A tryptophan on a beta strand, with a tyrosine two places along, is the landmark of this site on a DUF1508 domain-containing protein from Methylobacterium. The binder is a nanobody (VHH). All structures and binding outcomes here come from prediction, not measurement.

Target sequence: MSNRPFPSYWMYKDNKGEWRWTYHASNGLAISVSSEGYKRRSDCERSIEIMKGSHNSPTWMPSDLLHAA

Starting nanobody: EVQLVESGGGLVQPGGSLRLSCAASDYNDSIIEDGWYRQAPGKGREFVAAIFSGGTIYYADSVKGRFTISRDNSKNTVYLQMNSLRAEDTAVYYCAATEYTGTLKTYWGQGTQVTVSS

Folding the sequences together gives this model.
Amino acid sequence: MSNRPFPSYWMYKDNKGEWRWTYHASNGLAISVSSEGYKRRSDCERSIEIMKGSHNSPTWMPSDLLHAA
Amino acid sequence: EVQLVESGGGLVQPGGSLRLSCAASDYNDSIIEDGWYRQAPGKGREFVAAIFSGGTIYYADSVKGRFTISRDNSKNTVYLQMNSLRAEDTAVYYCAATEYTGTLKTYWGQGTQVTVSS
Repeated sequence: MSNRPFPSYWMYKDNKGEWRWTYHASNGLAISVSSEGYKRRSDCERSIEIMKGSHNSPTWMPSDLLHAA
Repeated sequence: EVQLVESGGGLVQPGGSLRLSCAASDYNDSIIEDGWYRQAPGKGREFVAAIFSGGTIYYADSVKGRFTISRDNSKNTVYLQMNSLRAEDTAVYYCAATEYTGTLKTYWGQGTQVTVSS
């Protein structure tokens, strides 16, 4: 792994032995996590692939929040 | 609120060793990742090592085989053992802890200077 491995997804096993990921932004801060632990590695990997494919997903906001500060 | 205090920095000759400590106040079971970063003059902050709550460890390629990250849960302290130090390891070293309680928050220490010079 290089000295600047960000931005990237990092997979790890949690205290229950389940698979999780963190996403670190270019400055090294973790800014997102998997929502749950996965029993199978492949399910964790699939969730990462879903996130990678989301760059064109729309952002929705209810109209009552459009004026919130 | 987690507060982190680094210690163990100093001046050392090339080939020497130092052990950095990062003591945490209010350490809790919502901390998912502890890590070490460093910043040399005129450069951006770079990753050194990380240890996750379940024991998964990552190293930057430049330190692999020379540095070892570890955690002593009884003391709420994370360590970085630095062996075979080189001039390019000179930097301010920061520890970081990432808390997840439904939101992510990263706490940083104040930094400790490591200087490798003959």

Numbering is sequential along each chain, not by an antibody scheme. Initially, the binder's CDR2 lies against target Trp10 to Lys13, its CDR3 against target Leu29 to Val33, and part of its framework against the target's N-terminus. Each variant is made from, and compared with, the best so far, called the working design. Mutations are always in the binder.

Q: In CDR2, Gly54 grazes target Lys13 to Asn15, while Tyr58 rests on target Trp10 and hydrogen-bonds to the Met11 backbone. How would you describe the impact of Gly54Asp+Tyr58Phe on predicted binding?

A: Strongly negative, most likely. No reliable pose emerges. Either the added side chain or the missing hydroxyl could be responsible.

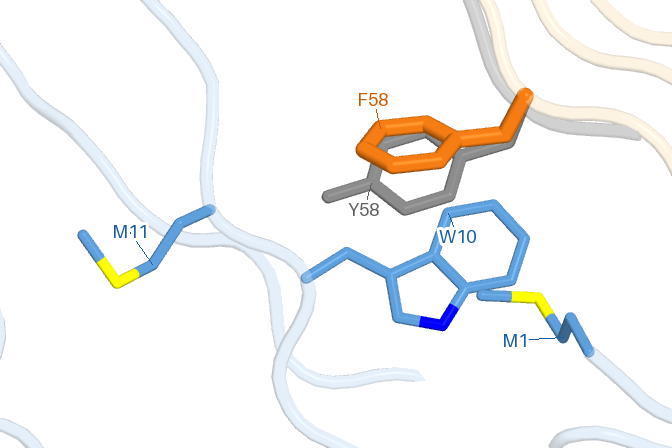
Tyr58Phe laid onto the earlier pose, with the old side chain gray, the new one orange, and target Met1, Trp10 and Met11 blue. Here and below, any dashes link polar atoms that lie close in one sampled model; some don't hold up in repeat predictions, and the text doesn't count them.

Q: CDR1's Ile32 skims target Tyr12, Thr22 and Val33, and CDR3's Tyr100 leans on that valine. Does Ile32Thr+Tyr100Ala gain or lose affinity?

A: Neither; predicted affinity is roughly conserved, and the working design stays. Thr32 only brushes target Tyr12, and Ala100 has no lasting contact, suggesting that neither larger side chain is essential.

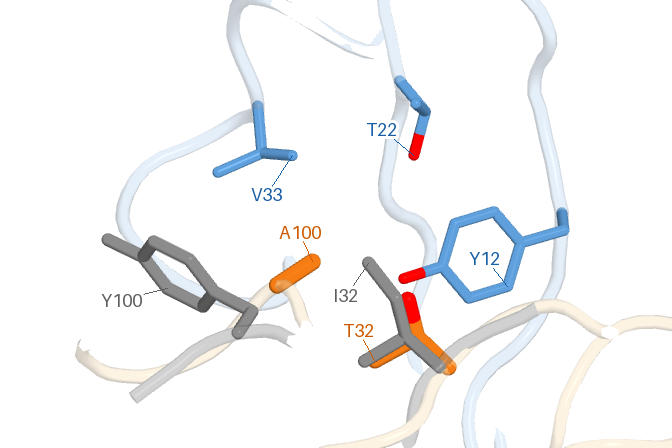
Ile32Thr+Tyr100Ala beside target Tyr12, Thr22 and Val33.

Q: CDR2's Ser53 lightly touches target Tyr12 and Asn15, and Tyr58 engages target Trp10 and Met11. Evaluate Ser53Phe+Tyr58His: better binder, worse binder, or equivalent?

A: A much worse binder, by prediction, with no dependable pose. Histidine may fall short of the target backbone, or phenylalanine may crowd the loop.

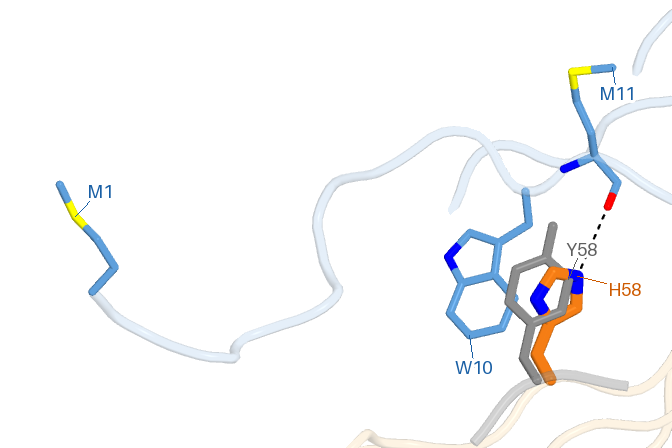
Tyr58His near target Met1, Trp10 and Met11.

Q: Binder Ser53 and Gly54 sit loosely beside target Tyr12 to Asn15. What impact is expected from Ser53Asn+Gly54Asp?

A: A strongly negative one. The complex cannot be modelled confidently. Glycine allows unusual backbone angles, so replacing it might strain CDR2, though the asparagine could also contribute.

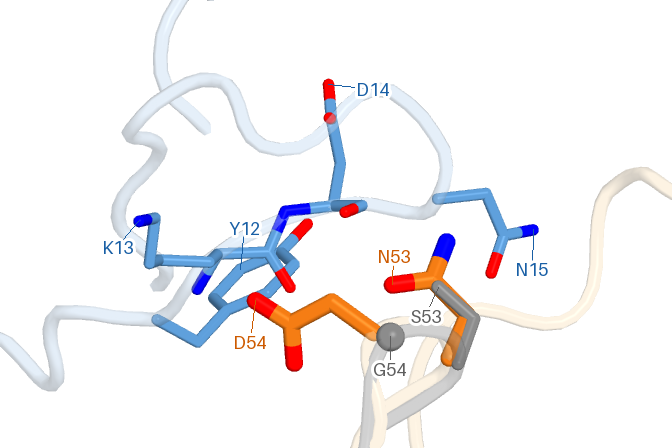
Ser53Asn+Gly54Asp laid onto the earlier pose, with target Tyr12 to Asn15.

Q: CDR2's Thr56 and Tyr58 lie against target Tyr12 and Trp10 and hydrogen-bond to the backbone of target Lys13 and Met11, respectively. Explain whether Thr56Ile+Tyr58Phe gains or loses affinity.

A: It loses a great deal of predicted affinity, and its placement is uncertain. Both hydroxyls disappear, probably leaving the target strand's polar backbone without partners.

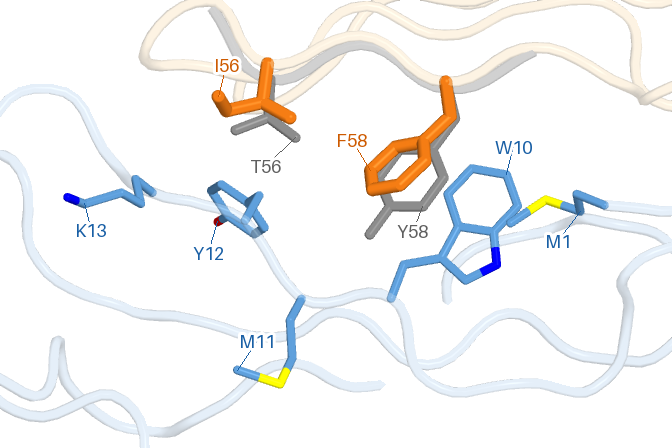
Thr56Ile+Tyr58Phe laid onto the earlier pose, with target Trp10 to Lys13.

Q: CDR1's Glu33 hydrogen-bonds to target His24, and CDR2's Phe52 nestles against target Trp10 and Tyr12. Is Glu33Leu+Phe52Tyr better, worse, or equivalent?

A: A better predicted binder, and it becomes the working design. Tyr52 keeps the aromatic packing and adds a hydrogen bond to target Thr22, while Leu33 merely grazes target His24. Binder Ala50 now meets target Trp10 and the Gly54 backbone bonds to target Asn15, although some framework contacts with the target's N-terminus vanish. The new hydroxyl plausibly helps, but the mutations are not separated.

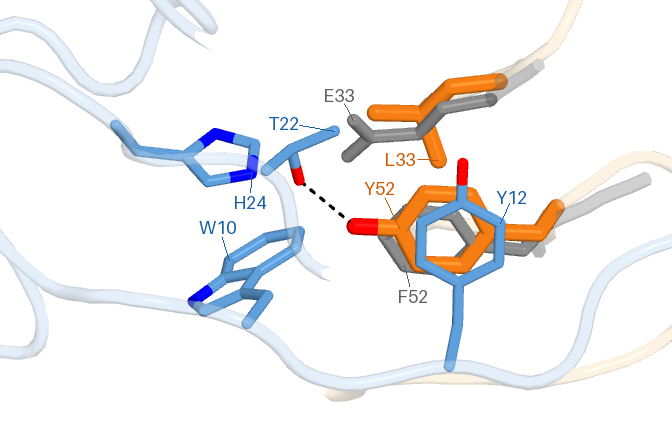
Glu33Leu+Phe52Tyr among target Trp10, Tyr12, Thr22 and His24.

Q: Binder Ser53 now hydrogen-bonds to target Asn15, and Tyr100 still covers target Val33. How would Ser53Gly+Tyr100Arg affect predicted binding?

A: Very negatively, most likely. No convincing pose is found. Glycine removes a hydroxyl and may loosen CDR2, while arginine would bring charge beside a nonpolar valine.

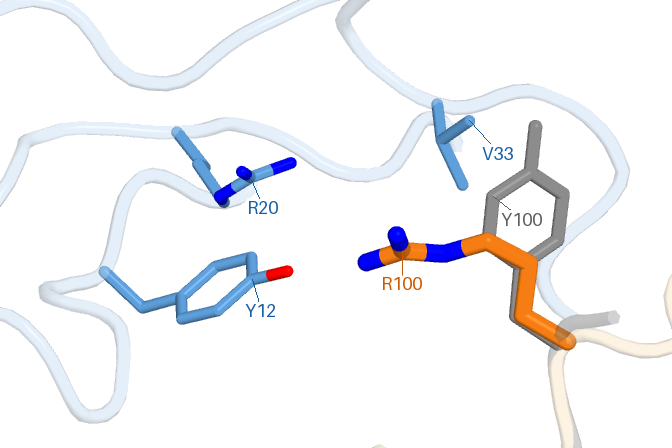
Tyr100Arg laid onto the earlier pose, with target Tyr12, Arg20 and Val33.

Q: CDR3's Thr106 makes glancing contact with target Leu29. Does Thr106Tyr raise or lower affinity?

A: It lowers predicted affinity sharply, leaving no trustworthy pose. A large ring may not fit here: light contact need not mean spare room.

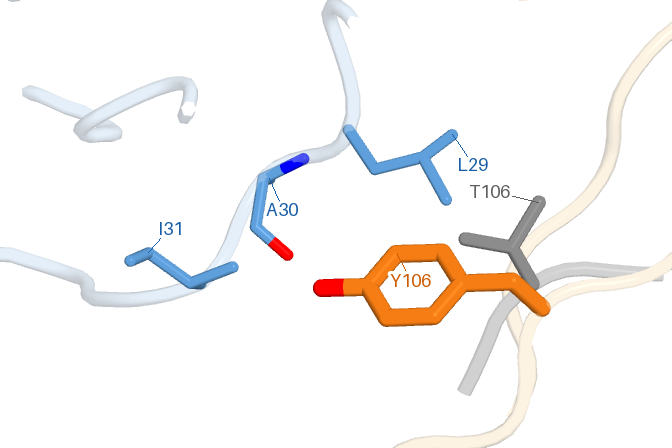
Thr106Tyr laid onto the earlier pose, with target Leu29, Ala30 and Ile31.

Q: Binder Tyr58 sets its ring on target Trp10 and bonds to the Met11 backbone. Evaluate Tyr58Phe alone: better, worse, or equivalent?

A: Worse, as computed. Phe58 retains the packing but cannot make the hydrogen bond. Since only the hydroxyl is removed, that bond probably matters.

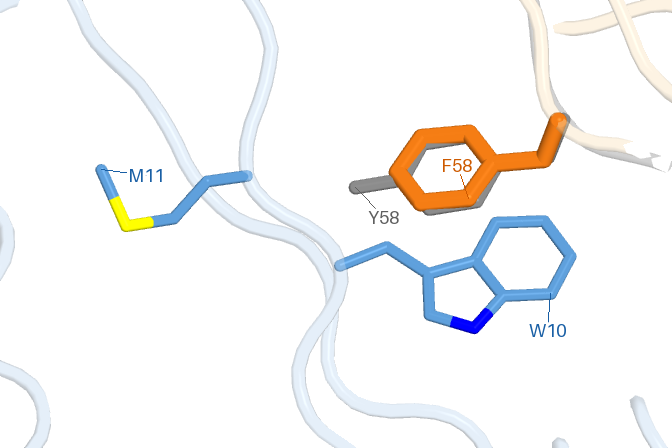
Tyr58Phe against target Trp10 and Met11.

Q: The backbone of binder Gly54 bonds to target Asn15, and Tyr58 holds target Trp10 and Met11. What is the likely impact of Gly54Asn+Tyr58Thr?

A: Strongly negative in the prediction, with no settled pose. Threonine has a hydroxyl but presumably lacks tyrosine's reach, and replacing the glycine may add to the cost.

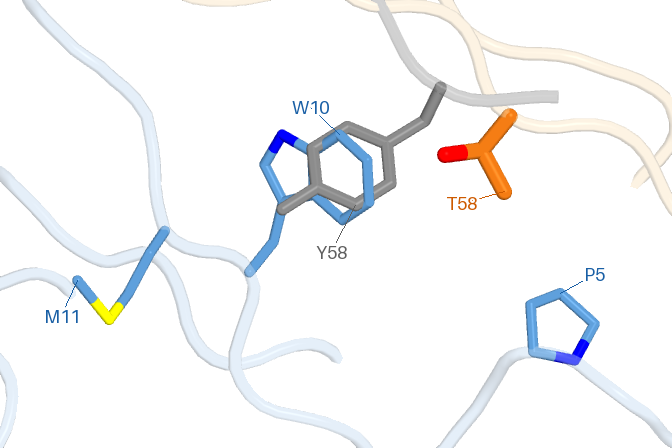
Tyr58Thr near target Pro5, Trp10 and Met11.

Q: CDR3's Leu104 lies along target Ala30 to Val33, while Tyr58 meets target Trp10 and Met11. Does Tyr58Phe+Leu104Ser gain or lose affinity?

A: It loses heavily in predicted affinity, and no pose is reliable. The drop exceeds that for Tyr58Phe alone, suggesting that small, polar serine cannot replace leucine's hydrophobic packing.

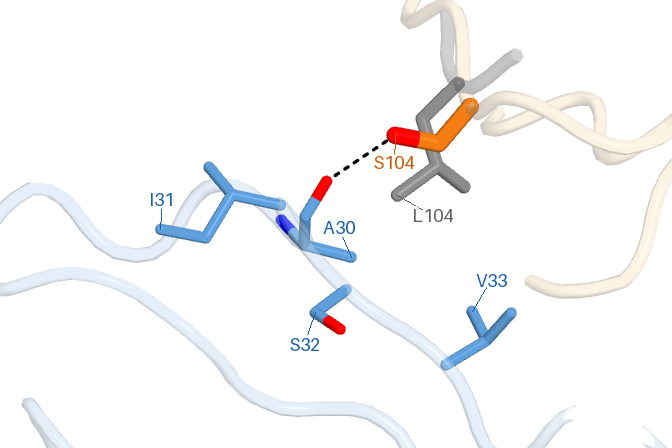
Leu104Ser beside target Ala30 to Val33.

Q: Tyr58Trp puts a larger aromatic in place of the tyrosine contacting target Trp10 and Met11. Better binder, worse binder, or equivalent?

A: Far worse, the model suggests, and it cannot place the binder confidently. The indole probably cannot reproduce tyrosine's fit and hydrogen-bond geometry.

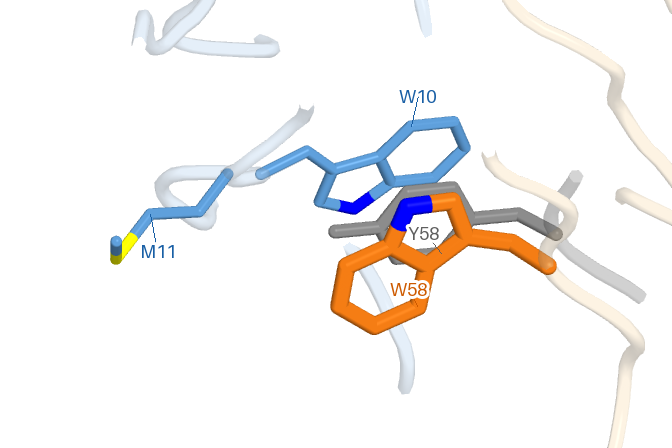
Tyr58Trp with target Trp10 and Met11.

Q: Binder Tyr52 touches target Trp10 and Tyr12 and bonds to Thr22, while binder Ser53 bonds to target Asn15. How would you describe the impact of Tyr52Asp+Ser53Lys?

A: Very negative for predicted binding. No clear pose remains. Trading a ring for a short carboxylate likely forfeits aromatic packing, and the lysine's share is unknown.

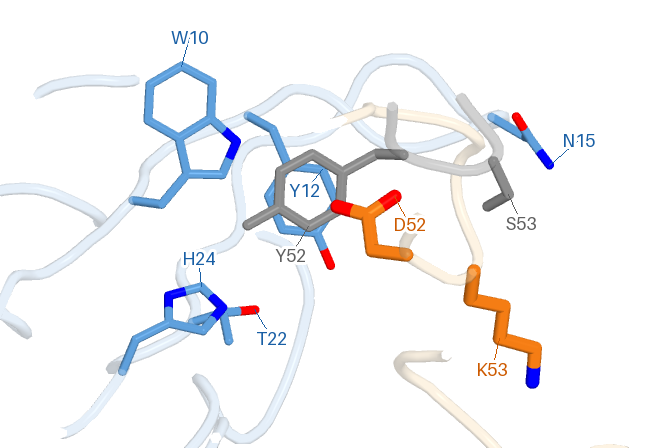
Tyr52Asp+Ser53Lys among target Trp10, Tyr12, Asn15 and Thr22.

Q: Tyr52Gln offers a neutral amide where tyrosine meets target Trp10, Tyr12 and Thr22. Is affinity gained or lost?

A: Much is lost, by prediction, along with any confident pose. Glutamine can form hydrogen bonds, so the missing ingredient is probably the ring's surface and reach.

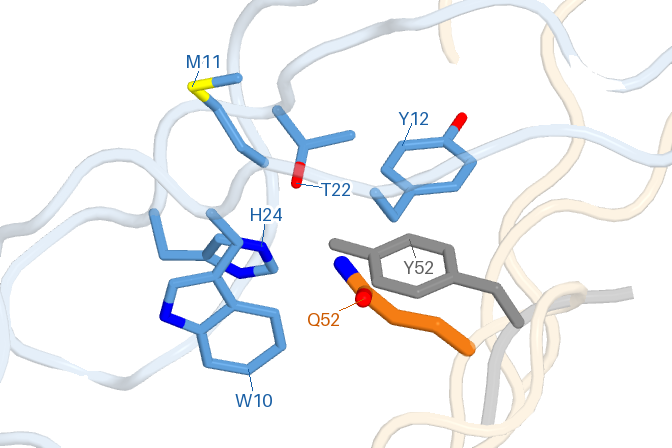
Tyr52Gln near target Trp10, Tyr12 and Thr22.

Q: Binder Gly54 contacts target Asn15 through a backbone hydrogen bond. Evaluate Gly54Asp alone: better, worse, or equivalent?

A: A worse predicted binder. Asp54 presses against target Lys13 and bonds to its backbone, but the Asn15 bond disappears, as does binder Thr56's bond to Lys13. The new contacts seem to displace more useful ones.

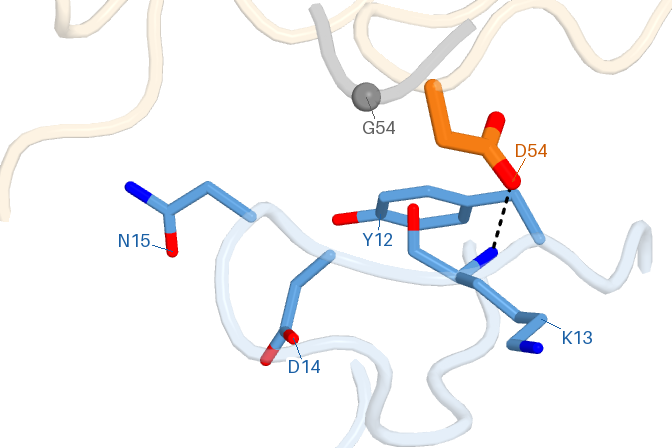
Gly54Asp beside target Tyr12 to Asn15.

Q: Binder Tyr52 bonds to target Thr22 while resting on Trp10 and Tyr12, and binder Leu104 covers target Ala30 to Val33. What impact would Tyr52Phe+Leu104Ile have on predicted binding?

A: Negative, most likely. Both residues keep their neighbours, but Phe52 only touches target Thr22 without bonding. The lost hydroxyl is a plausible cause, though isoleucine's branching could also matter.

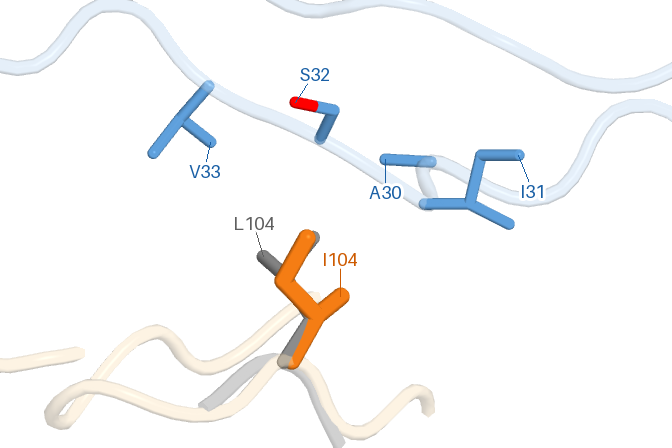
Leu104Ile along target Ala30 to Val33.

Q: Binder Ser53 hydrogen-bonds to target Asn15, and CDR3's Thr103 has no persistent target contact. Explain whether Ser53Asp+Thr103Ile gains or loses affinity.

A: It gains predicted affinity, and both mutations join the working design. Asp53 rests against target Asn15, and Ile103 still finds no steady partner. Binder Asp61 regains packing with target Ser2, while binder Ala50 and Gly54 lose their links to target Trp10 and Asn15. These contacts do not readily explain the gain.

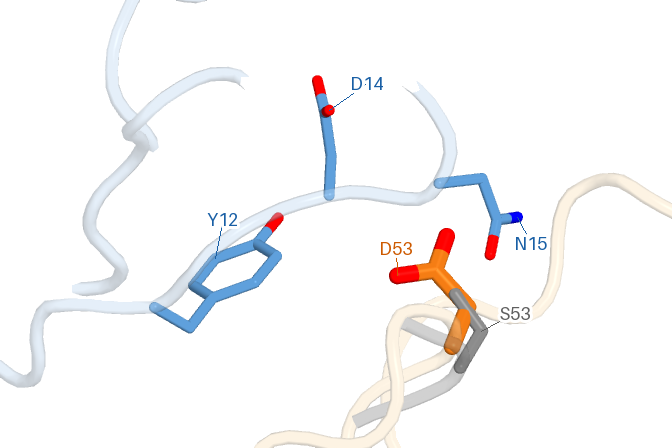
Ser53Asp near target Tyr12, Asp14 and Asn15.

Q: CDR2's Tyr59 just brushes target Arg4. Is Tyr59Met a better binder, a worse one, or equivalent?

A: Better, as modelled, and it is carried forward. Met59 makes no lasting target contact, but binder Phe47 recovers its packing against target Pro5. The benefit may be indirect, through how the framework sits.

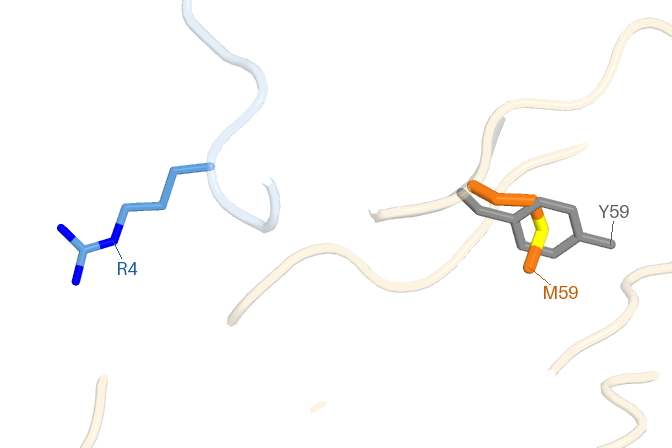
Tyr59Met with target Arg4.

Q: Binder Tyr52 and Tyr58 both touch target Trp10 and bond to target Thr22 and the Met11 backbone, respectively. How would Tyr52Phe+Tyr58Ile affect predicted binding?

A: Very negatively, most likely. Both bonds vanish, although Ile58 reaches target Pro5, Phe6 and Trp10. Binder Tyr37 picks up target Gly28 and Leu29, but binder Phe47 leaves target Trp10, and binder Thr56 and Ser62 lose hydrogen bonds. Extra packing apparently cannot repay these losses.

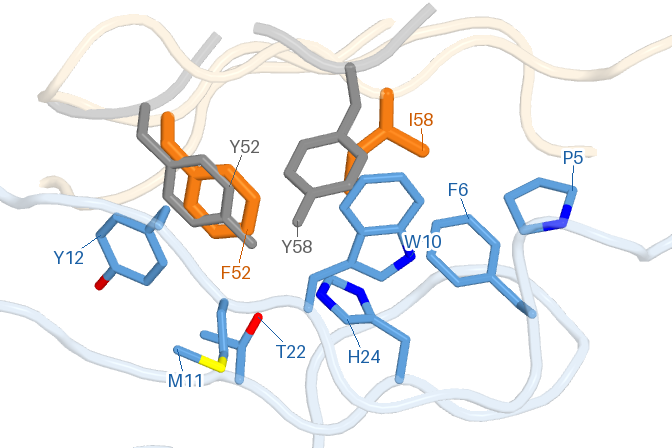
Tyr52Phe+Tyr58Ile among target Pro5, Phe6, Trp10, Met11, Tyr12 and Thr22.

The best design overall carries Glu33Leu+Phe52Tyr+Ser53Asp+Tyr59Met+Thr103Ile. It is predicted to bind far better than the starting nanobody, with moderate confidence in the modelled interface.

Final sequence: EVQLVESGGGLVQPGGSLRLSCAASDYNDSIILDGWYRQAPGKGREFVAAIYDGGTIYMADSVKGRFTISRDNSKNTVYLQMNSLRAEDTAVYYCAATEYTGILKTYWGQGTQVTVSS

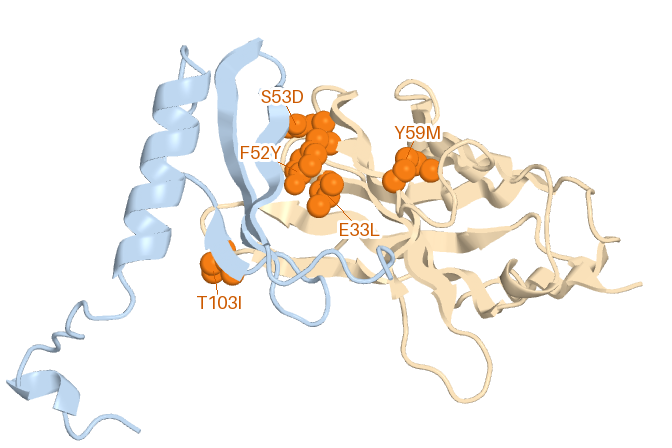
The whole final complex, with the target pale blue, the binder pale orange and the mutated side chains as orange spheres.

Against this target, the predictions favor tyrosines at binder positions 52 and 58. Their rings meet the aromatic patch of target Trp10 and Tyr12, while their hydroxyls reach target Thr22 and the Met11 backbone. Binder Thr56 similarly combines packing with a backbone hydrogen bond. Leucine at binder position 104 suits the largely hydrophobic target stretch from Ala30 to Val33, with binder Thr106 and Trp108 covering target Leu29 and binder Phe47 covering target Pro5, Phe6 and Trp10.

The predictions also favor keeping binder Gly54, placing methionine at 59, and pairing aspartate at 53 with isoleucine at 103. They argue against removing the ring or hydroxyl of either key tyrosine, enlarging 58 to tryptophan, making 104 small and polar, or putting a bulky ring at 106.